The target is a bacterial kinase.

Target sequence: MTARKTVFNDKQRILRLYSALISRRALSIEEIEDMFFIGRKTVQRDISEIRDFLHDLQVGEPIQSEIVYDRNSKKYKLTEMENLFHVFDKINQIDEDES

Starting binder sequence: SLSRLQENIKRAAEALLDKAGSDSDLDAILLILYMLAALEAGKISIEEFVSEMEKRKDKYKKNEKIIDRVVEDVLARQ

Here is the predicted structure of the unmutated complex.
């Protein structure tokens, strides 16, 4: 079977990059360039777009997911998003102890 | 497993892109995938998923129908 035609519009590309990151993949700039046939400036712009979305999504929340760059592995990854919801569990645990 | 989570999120992203309109849908699609990934990973309950999607419908009003459909699909899994 032939390889897919791989030119993505900006929305499809950003969504696919986001899907990989939110699934806990760590990706280098080179891997992203190869995955989507784009240049370094476009990779950095896409990361910035996802960062903007995440900041906007999490306004007013105590715990934040973010894209970080690991200088040792030279890869982008999404940090933990779970802390947003753990605050409610801790509050509920205190109440349950009184029963 | 991690590879099953990755596959499910990838499939959901493609389905959402196929069904979404073209213009201002990206942020709504990113929200839906964020919440589905959290649900699939067991980080939030179905109740929390529904609550968060309802809270944000006003911001993503152009995509209210796709949000409602996703909520219906999630609830049907019970």

Every structure and every effect on binding described here is a computed prediction, not a laboratory measurement.

## Candidate 1

Our template, the best design so far, is at first the starting minibinder, and we begin with p.Gln6Glu/p.Leu33Ala. In the binder's first helix, Gln6 rests against target Ser23; in its second, Leu33 meets target Leu15 and Tyr18.

The calculation disfavors the pair, and the binder can no longer be placed reliably. Lost hydrophobic bulk or the added charge could be responsible.

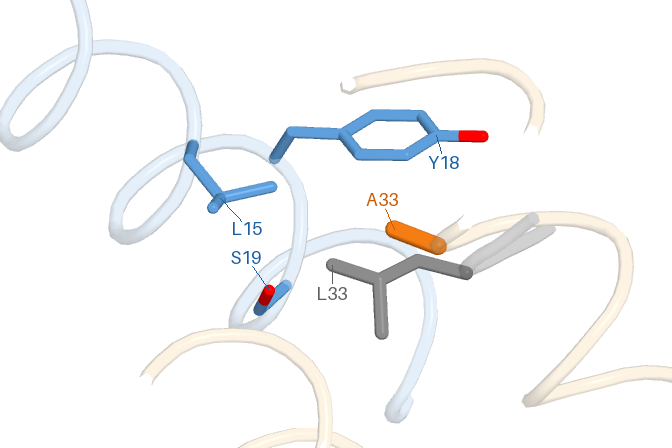
Binder mutation p.Leu33Ala, with the old side chain gray, the new one orange, and target Leu15, Tyr18 and Ser19 blue. Throughout, dashed lines are the polar contacts of just the one model drawn; the description keeps to bonds found in a majority of the models.

## Candidate 2

Next is p.Tyr34Ala/p.Lys59Ser. The binder's Tyr34, in helix 2, lies against target Leu54, Leu57 and Met81, while its Lys59, in helix 3, only grazes target Asp56.

This comes out far behind in the prediction, with no dependable binding position. Stripping a large ring from a hydrophobic patch is the likelier cause, though the mutations are not separated.

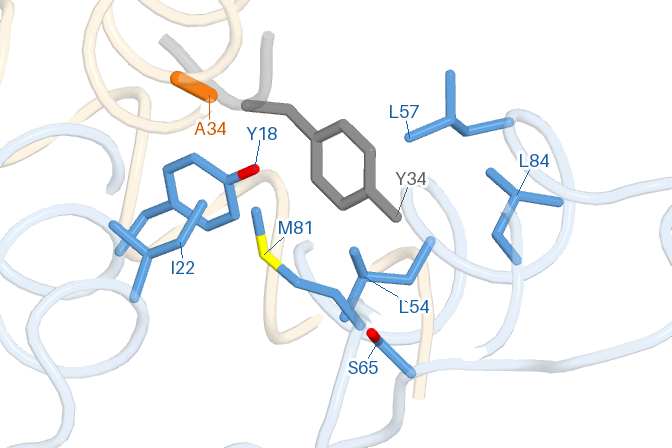
Mutation p.Tyr34Ala, overlaid on the template's pose, with target Leu54, Leu57 and Met81.

## Candidate 3

Now consider p.Leu26Ala alone. This leucine, early in helix 2, touches target Lys11 and Ile14.

The candidate is far inferior by the score, and its placement is uncertain. Alanine is presumably too short to cover the isoleucine and the lysine's hydrocarbon stem.

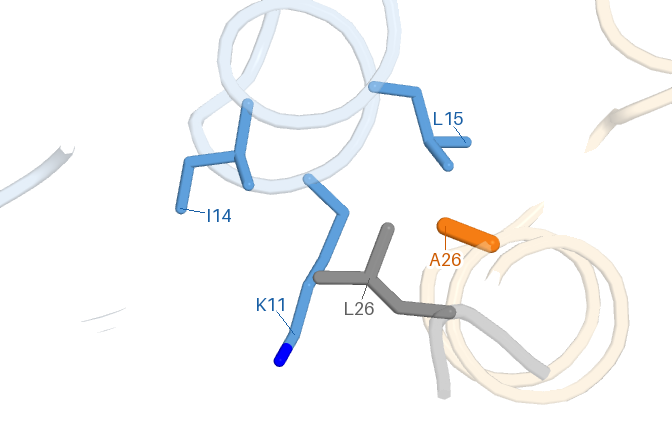
Mutation p.Leu26Ala beside target Lys11, Ile14 and Leu15.

## Candidate 4

In helix 1, p.Leu17Tyr replaces a leucine that sits against target Gln12 and Leu15.

The calculation favors it, and it becomes the template. Tyrosine keeps both partners, although binder Leu33 loses touch with target Leu15. The ring may cover this surface more fully, but the contacts alone do not explain the gain.

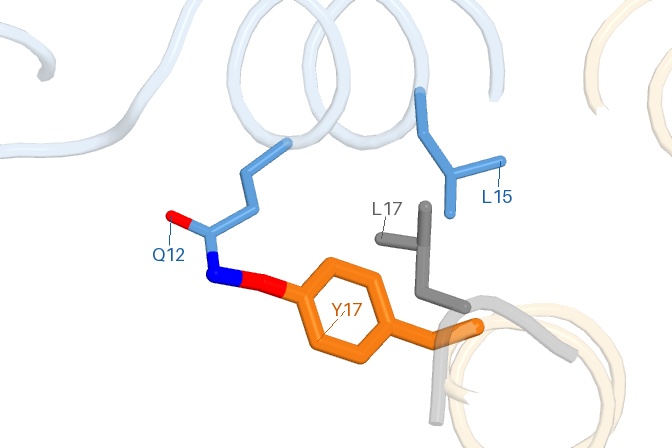
Mutation p.Leu17Tyr beside target Gln12 and Leu15.

## Candidate 5

Take p.Glu14Asn/p.Leu33Glu. In this template, helix 1's Glu14 just brushes target Arg16, and helix 2's Leu33 leans on target Tyr18.

The pair is expected to hurt badly, and no trustworthy complex emerges. Burying a carboxylate in place of leucine is probably costly, and removing an acid near arginine may add to that.

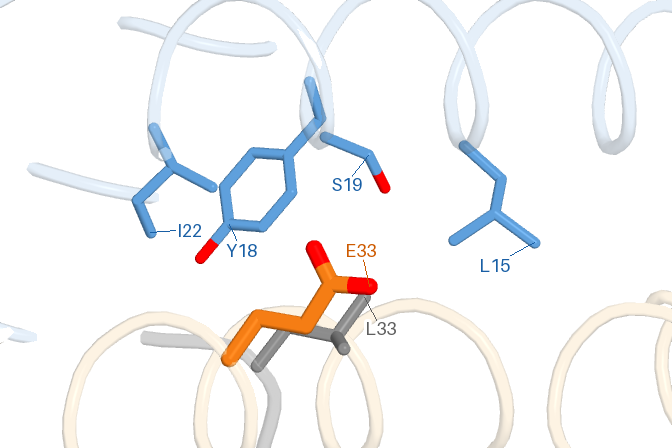
Mutation p.Leu33Glu, overlaid on the template's pose, with target Leu15, Tyr18 and Ile22.

## Candidate 6

Here we have p.Tyr17Leu/p.Glu40Ala. The binder's Tyr17 contacts target Gln12 and Leu15; its Glu40, in helix 2, has no consistent target partner.

The calculation strongly disfavors this. The binder shifts, leaving Leu17 and Ala40 only skimming the target. Its Gln6 loses target Ser23 and its Ile9 loses target Ser19, though its Ser24 gains a backbone hydrogen bond to target Lys11. Either mutation could be driving the shift.

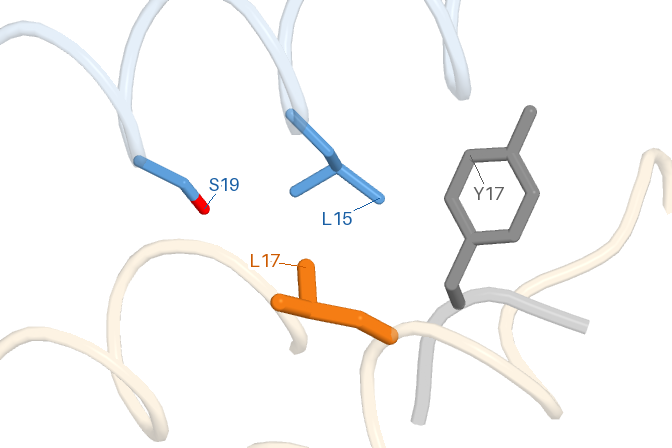
Mutation p.Tyr17Leu near target Leu15 and Ser19, with the template overlaid on the candidate's pose.

## Candidate 7

With p.Tyr34Met we return to helix 2. In the current template, this tyrosine nestles among target Leu54, Leu57, Gln58, Ile63 and Met81, hydrogen bonding to Gln58 and the Ile63 backbone.

Methionine comes out far behind in the prediction, without a reliable placement. It is hydrophobic but lacks the rigid ring and hydroxyl, which suggests that greasiness alone is insufficient here.

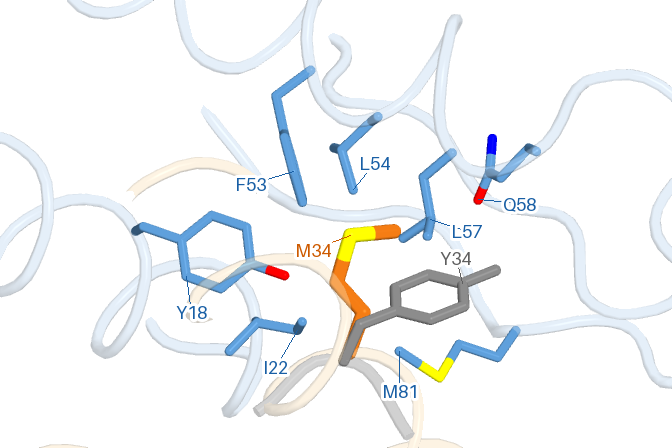
Mutation p.Tyr34Met, overlaid on the template's pose, with target Leu54, Leu57, Gln58 and Met81.

## Candidate 8

What about p.Tyr34His, which puts a different ring into that same hydrophobic, hydrogen-bonding pocket?

It is far inferior by the score. Histidine hydrogen bonds to target Tyr18 and still touches target Leu57, Ile63 and Met81, but loses Leu54 and both of tyrosine's hydrogen bonds. Helix 1 also loses contacts with target Ser23. The smaller, more polar ring apparently cannot span the pocket.

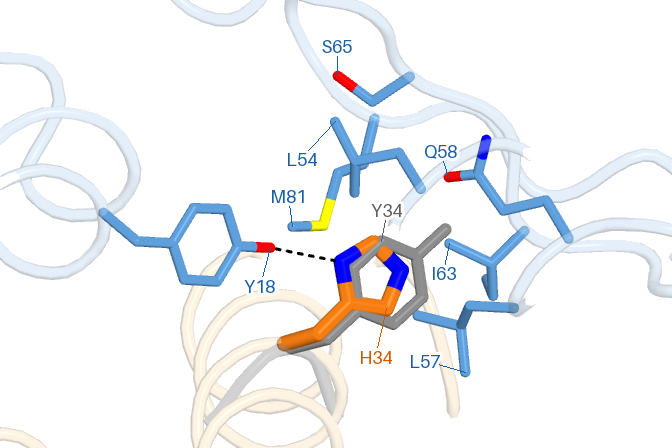
Mutation p.Tyr34His among target Tyr18, Leu57, Gln58, Ile63 and Met81.

## Candidate 9

Now p.Glu40Ala appears alone, removing a helix 2 acid that has no lasting contact with the target.

It is expected to hurt greatly. Alanine finds no steady partner either, yet the binder shifts and helix 1 loses the same contacts as in candidate 6. This mutation therefore suffices to cause that shift, for reasons direct contacts do not reveal.

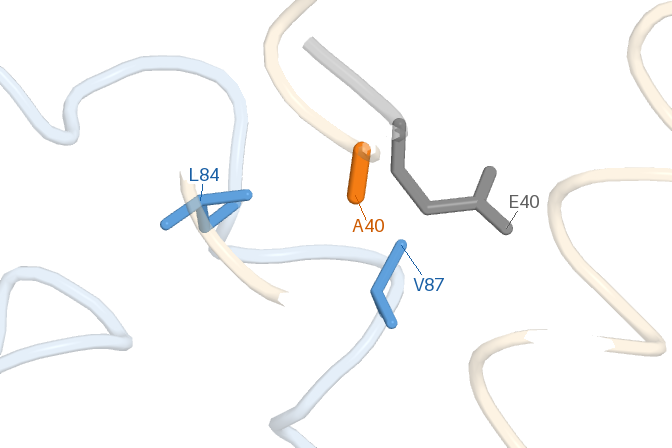
Mutation p.Glu40Ala near target Leu84 and Val87, with the template overlaid on the candidate's pose.

## Candidate 10

Both mutations in p.Leu31Ile/p.Ala38Val fall in helix 2. There, Leu31 contacts target Leu57, and Ala38 lightly touches target Ile63 and Met81.

The calculation disfavors the pair. The binder moves: its Ile31 meets target Phe53, its Val38 grazes target Met81 and Leu84, and its Gln6 loses target Ser23. Side chains that branch close to the backbone may fit this helix poorly.

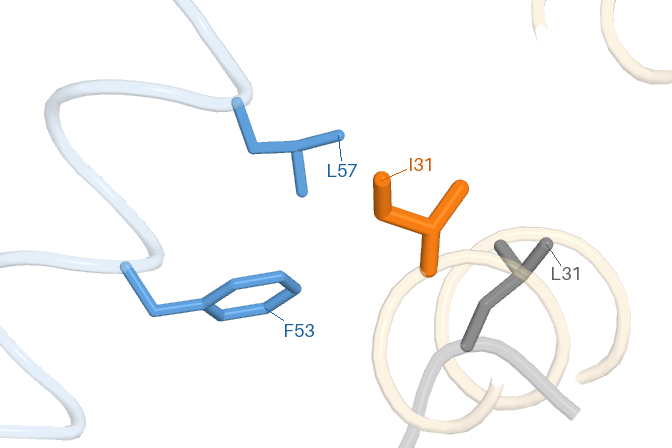
Mutation p.Leu31Ile beside target Phe53 and Leu57.

## Candidate 11

Consider p.Tyr17Leu/p.Met35Phe. The binder's Tyr17 lies on target Gln12 and Leu15, while its Met35, in helix 2, makes no persistent target contact.

This comes out ahead in the prediction, and both mutations enter the template. Leu17 touches target Leu15, and Phe35 reaches target Leu57, against which binder Arg56 stops packing. Since position 17 is back to its starting residue, phenylalanine accounts for the gain over the start, probably by extending the hydrophobic face.

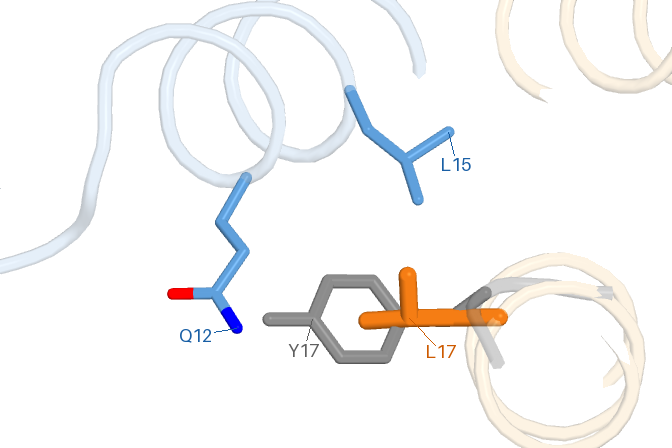
Mutation p.Tyr17Leu beside target Gln12 and Leu15.

## Candidate 12

Next comes p.Leu30Glu/p.Arg56Val. Helix 2's Leu30 sits among target Leu15, Tyr18 and Phe53, its backbone hydrogen bonding to Tyr18. Helix 3's Arg56 hydrogen bonds to the target's Leu57 backbone and forms a salt bridge with target Glu61.

The candidate is far inferior by the score, with no credible docking. It plausibly pays twice, by burying a charge and by losing arginine's polar links.

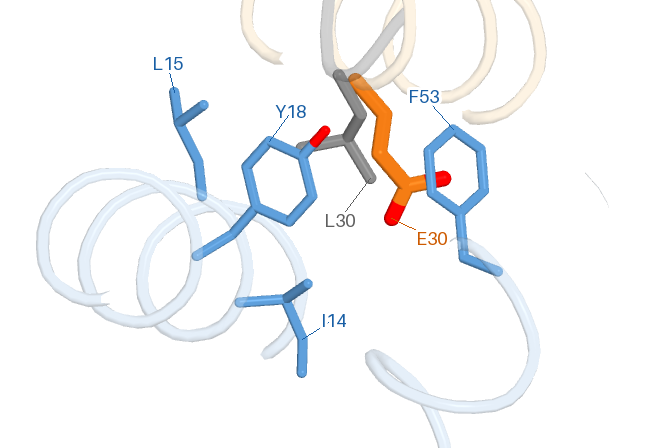
Mutation p.Leu30Glu, overlaid on the template's pose, with target Leu15, Tyr18 and Phe53.

## Candidate 13

In p.Ala13His/p.Ala38Leu, two small residues grow. Helix 1's Ala13 skims target Leu15 and Ser19, and helix 2's Ala38 skims target Met81.

The calculation strongly disfavors this. His13 hydrogen bonds to target Ser19 and Leu38 meets target Ile63, but the binder shifts. Its Tyr34 no longer packs against that isoleucine, and helix 1 loses contacts with target Ser23 and Arg24. The added bulk seems to displace existing packing.

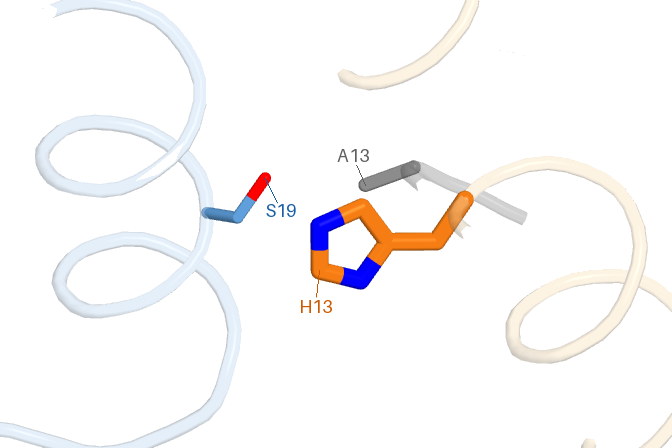
Mutation p.Ala13His near target Ser19, with the template overlaid on the candidate's pose.

## Candidate 14

We see p.Glu40Ala on the template carrying Phe35, where the glutamate still has no regular target partner.

It comes out behind in the prediction. Alanine makes no stable contact either, so the interface offers no explanation. An effect on overall charge or within the binder is possible.

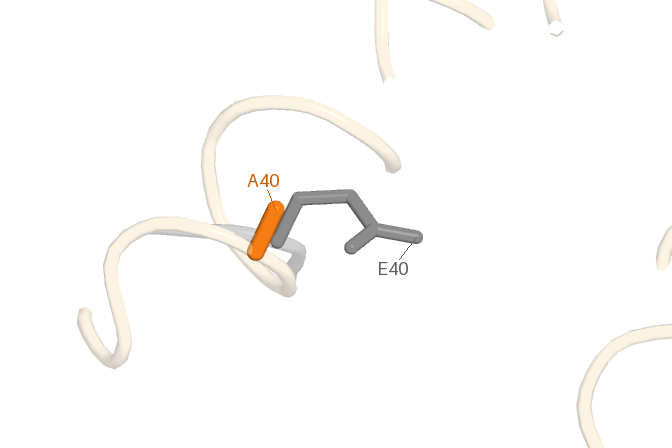
Mutation p.Glu40Ala, with no target residue close enough to draw.

## Candidate 15

Now take p.Lys43Ile/p.Glu52Asp. Lys43, in a binder loop, touches target Glu80 and Met81, with a salt bridge to Glu80 and a backbone hydrogen bond to target Asn83. Helix 3's Glu52 sits near another negative charge, target Glu61.

The pair is superior by the score and becomes the template. Ile43 lies against target Met81 and Asn83, while Asp52 remains near target Glu61. Binder Glu14 regains a salt bridge with target Arg16, and binder Phe35 trades target Leu57 for Ile63. Hydrophobic packing may suit the loop, or the shorter acid may ease repulsion; we cannot divide the credit.

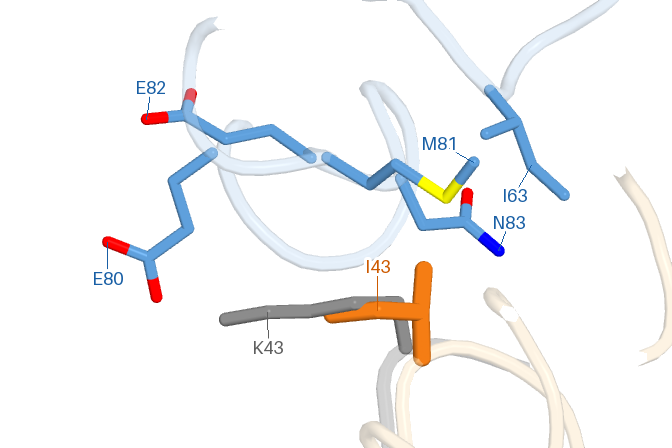
Mutation p.Lys43Ile beside target Glu80, Met81 and Asn83.

## Candidate 16

Here is p.Leu17Ala/p.Tyr34Ala. Binder Leu17 now contacts target Gln12, Leu15 and Arg16, and binder Tyr34 fills its pocket, hydrogen bonding to target Gln58 and Ile63.

This is expected to hurt severely, and the binder has no convincing placement. Two methyl groups presumably cannot replace so much packing, even with the template's gains elsewhere.

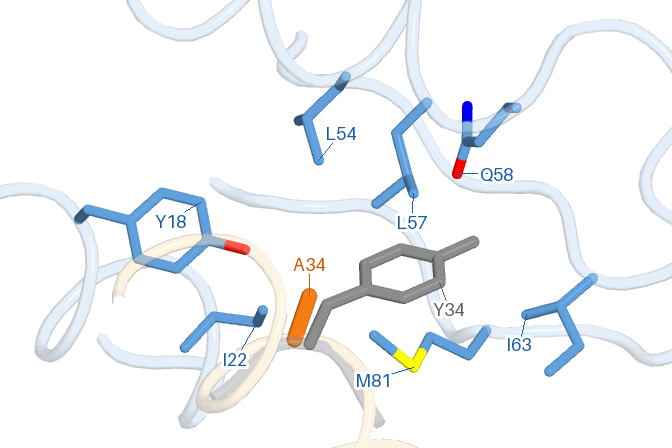
Mutation p.Tyr34Ala, overlaid on the template's pose, with target Leu54, Leu57, Gln58 and Ile63.

## Candidate 17

With p.Leu26Val/p.Tyr34Glu, helix 2 changes twice. Its Leu26 covers target Lys11, Ile14 and Leu15, and its Tyr34 occupies the pocket around target Leu57.

The candidate falls far behind in the prediction, and the complex is uncertain. A charge in that largely hydrophobic pocket is a likely cause, though valine's shorter reach may contribute.

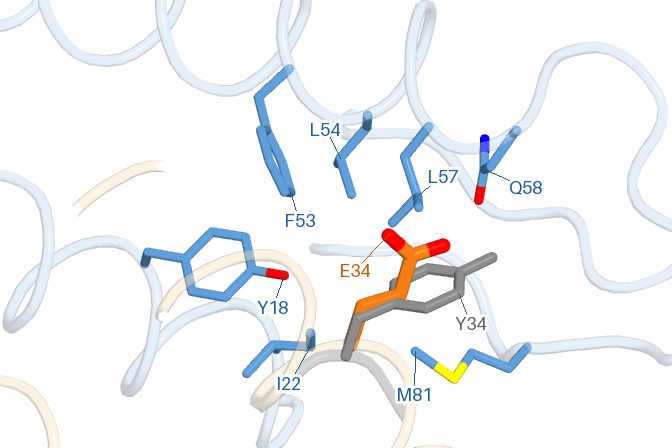
Mutation p.Tyr34Glu, overlaid on the template's pose, with target Leu54, Leu57, Gln58 and Met81.

## Candidate 18

In p.Ala37Trp, tryptophan replaces a helix 2 alanine resting on target Ile22.

The calculation strongly disfavors it. Tryptophan keeps that partner, but contacts rearrange elsewhere. The binder's Leu5 and Ile9 lose target Ser23, its Phe35 and Arg56 replace its Leu31 against target Leu57, and its Lys59 pairs with target Asp56. The large ring probably disturbs a close fit.

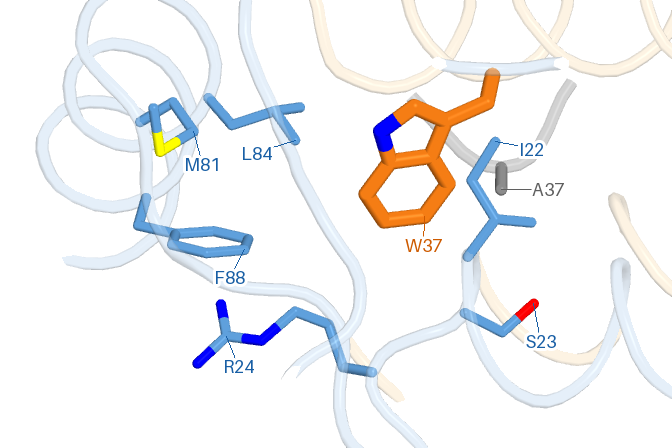
Mutation p.Ala37Trp near target Ile22, Ser23, Met81 and Phe88.

## What the target wants

The best design is candidate 15, which carries p.Met35Phe/p.Lys43Ile/p.Glu52Asp relative to the start. It is far superior to the start by the score, and its interface is confidently predicted.

Its sequence: SLSRLQENIKRAAEALLDKAGSDSDLDAILLILYFLAALEAGIISIEEFVSDMEKRKDKYKKNEKIIDRVVEDVLARQ

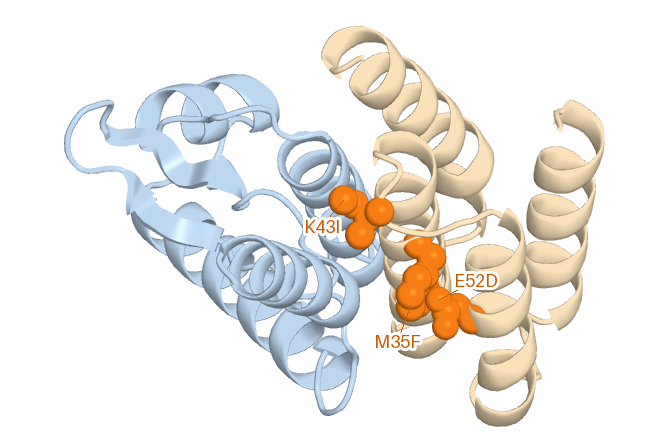
The whole complex, with the target pale blue, the binder pale orange, and side chains that differ from the start as orange spheres.

The predictions favor a hydrophobic face on binder helix 2, built around Tyr34. Its ring packs among target Leu54, Leu57, Ile63 and Met81 while it makes two hydrogen bonds, and neither methionine nor histidine stands in for it. Binder position 26 needs more reach than alanine offers, with leucine covering target Lys11, Ile14 and Leu15. Leucines at 30 and 33 appear to suit the surface around target Tyr18, although that evidence comes from paired mutations.

Around this core, the predictions favor phenylalanine at binder position 35, and Ile43 together with Asp52. Position 17 accepts leucine or tyrosine; tyrosine comes out ahead in the direct comparison but is untested alongside Phe35. Binder Glu40 is favored over alanine despite lacking a steady partner.

They disfavor candidates that put acids at binder positions 30, 33 or 34, or that enlarge the alanines at 13, 37 or 38, although among these only tryptophan at 37 is tested alone. New contacts repeatedly fail to compensate when helix 1 loses contacts around target Ser19 and Ser23, so the predictions favor extra packing that leaves both helices seated.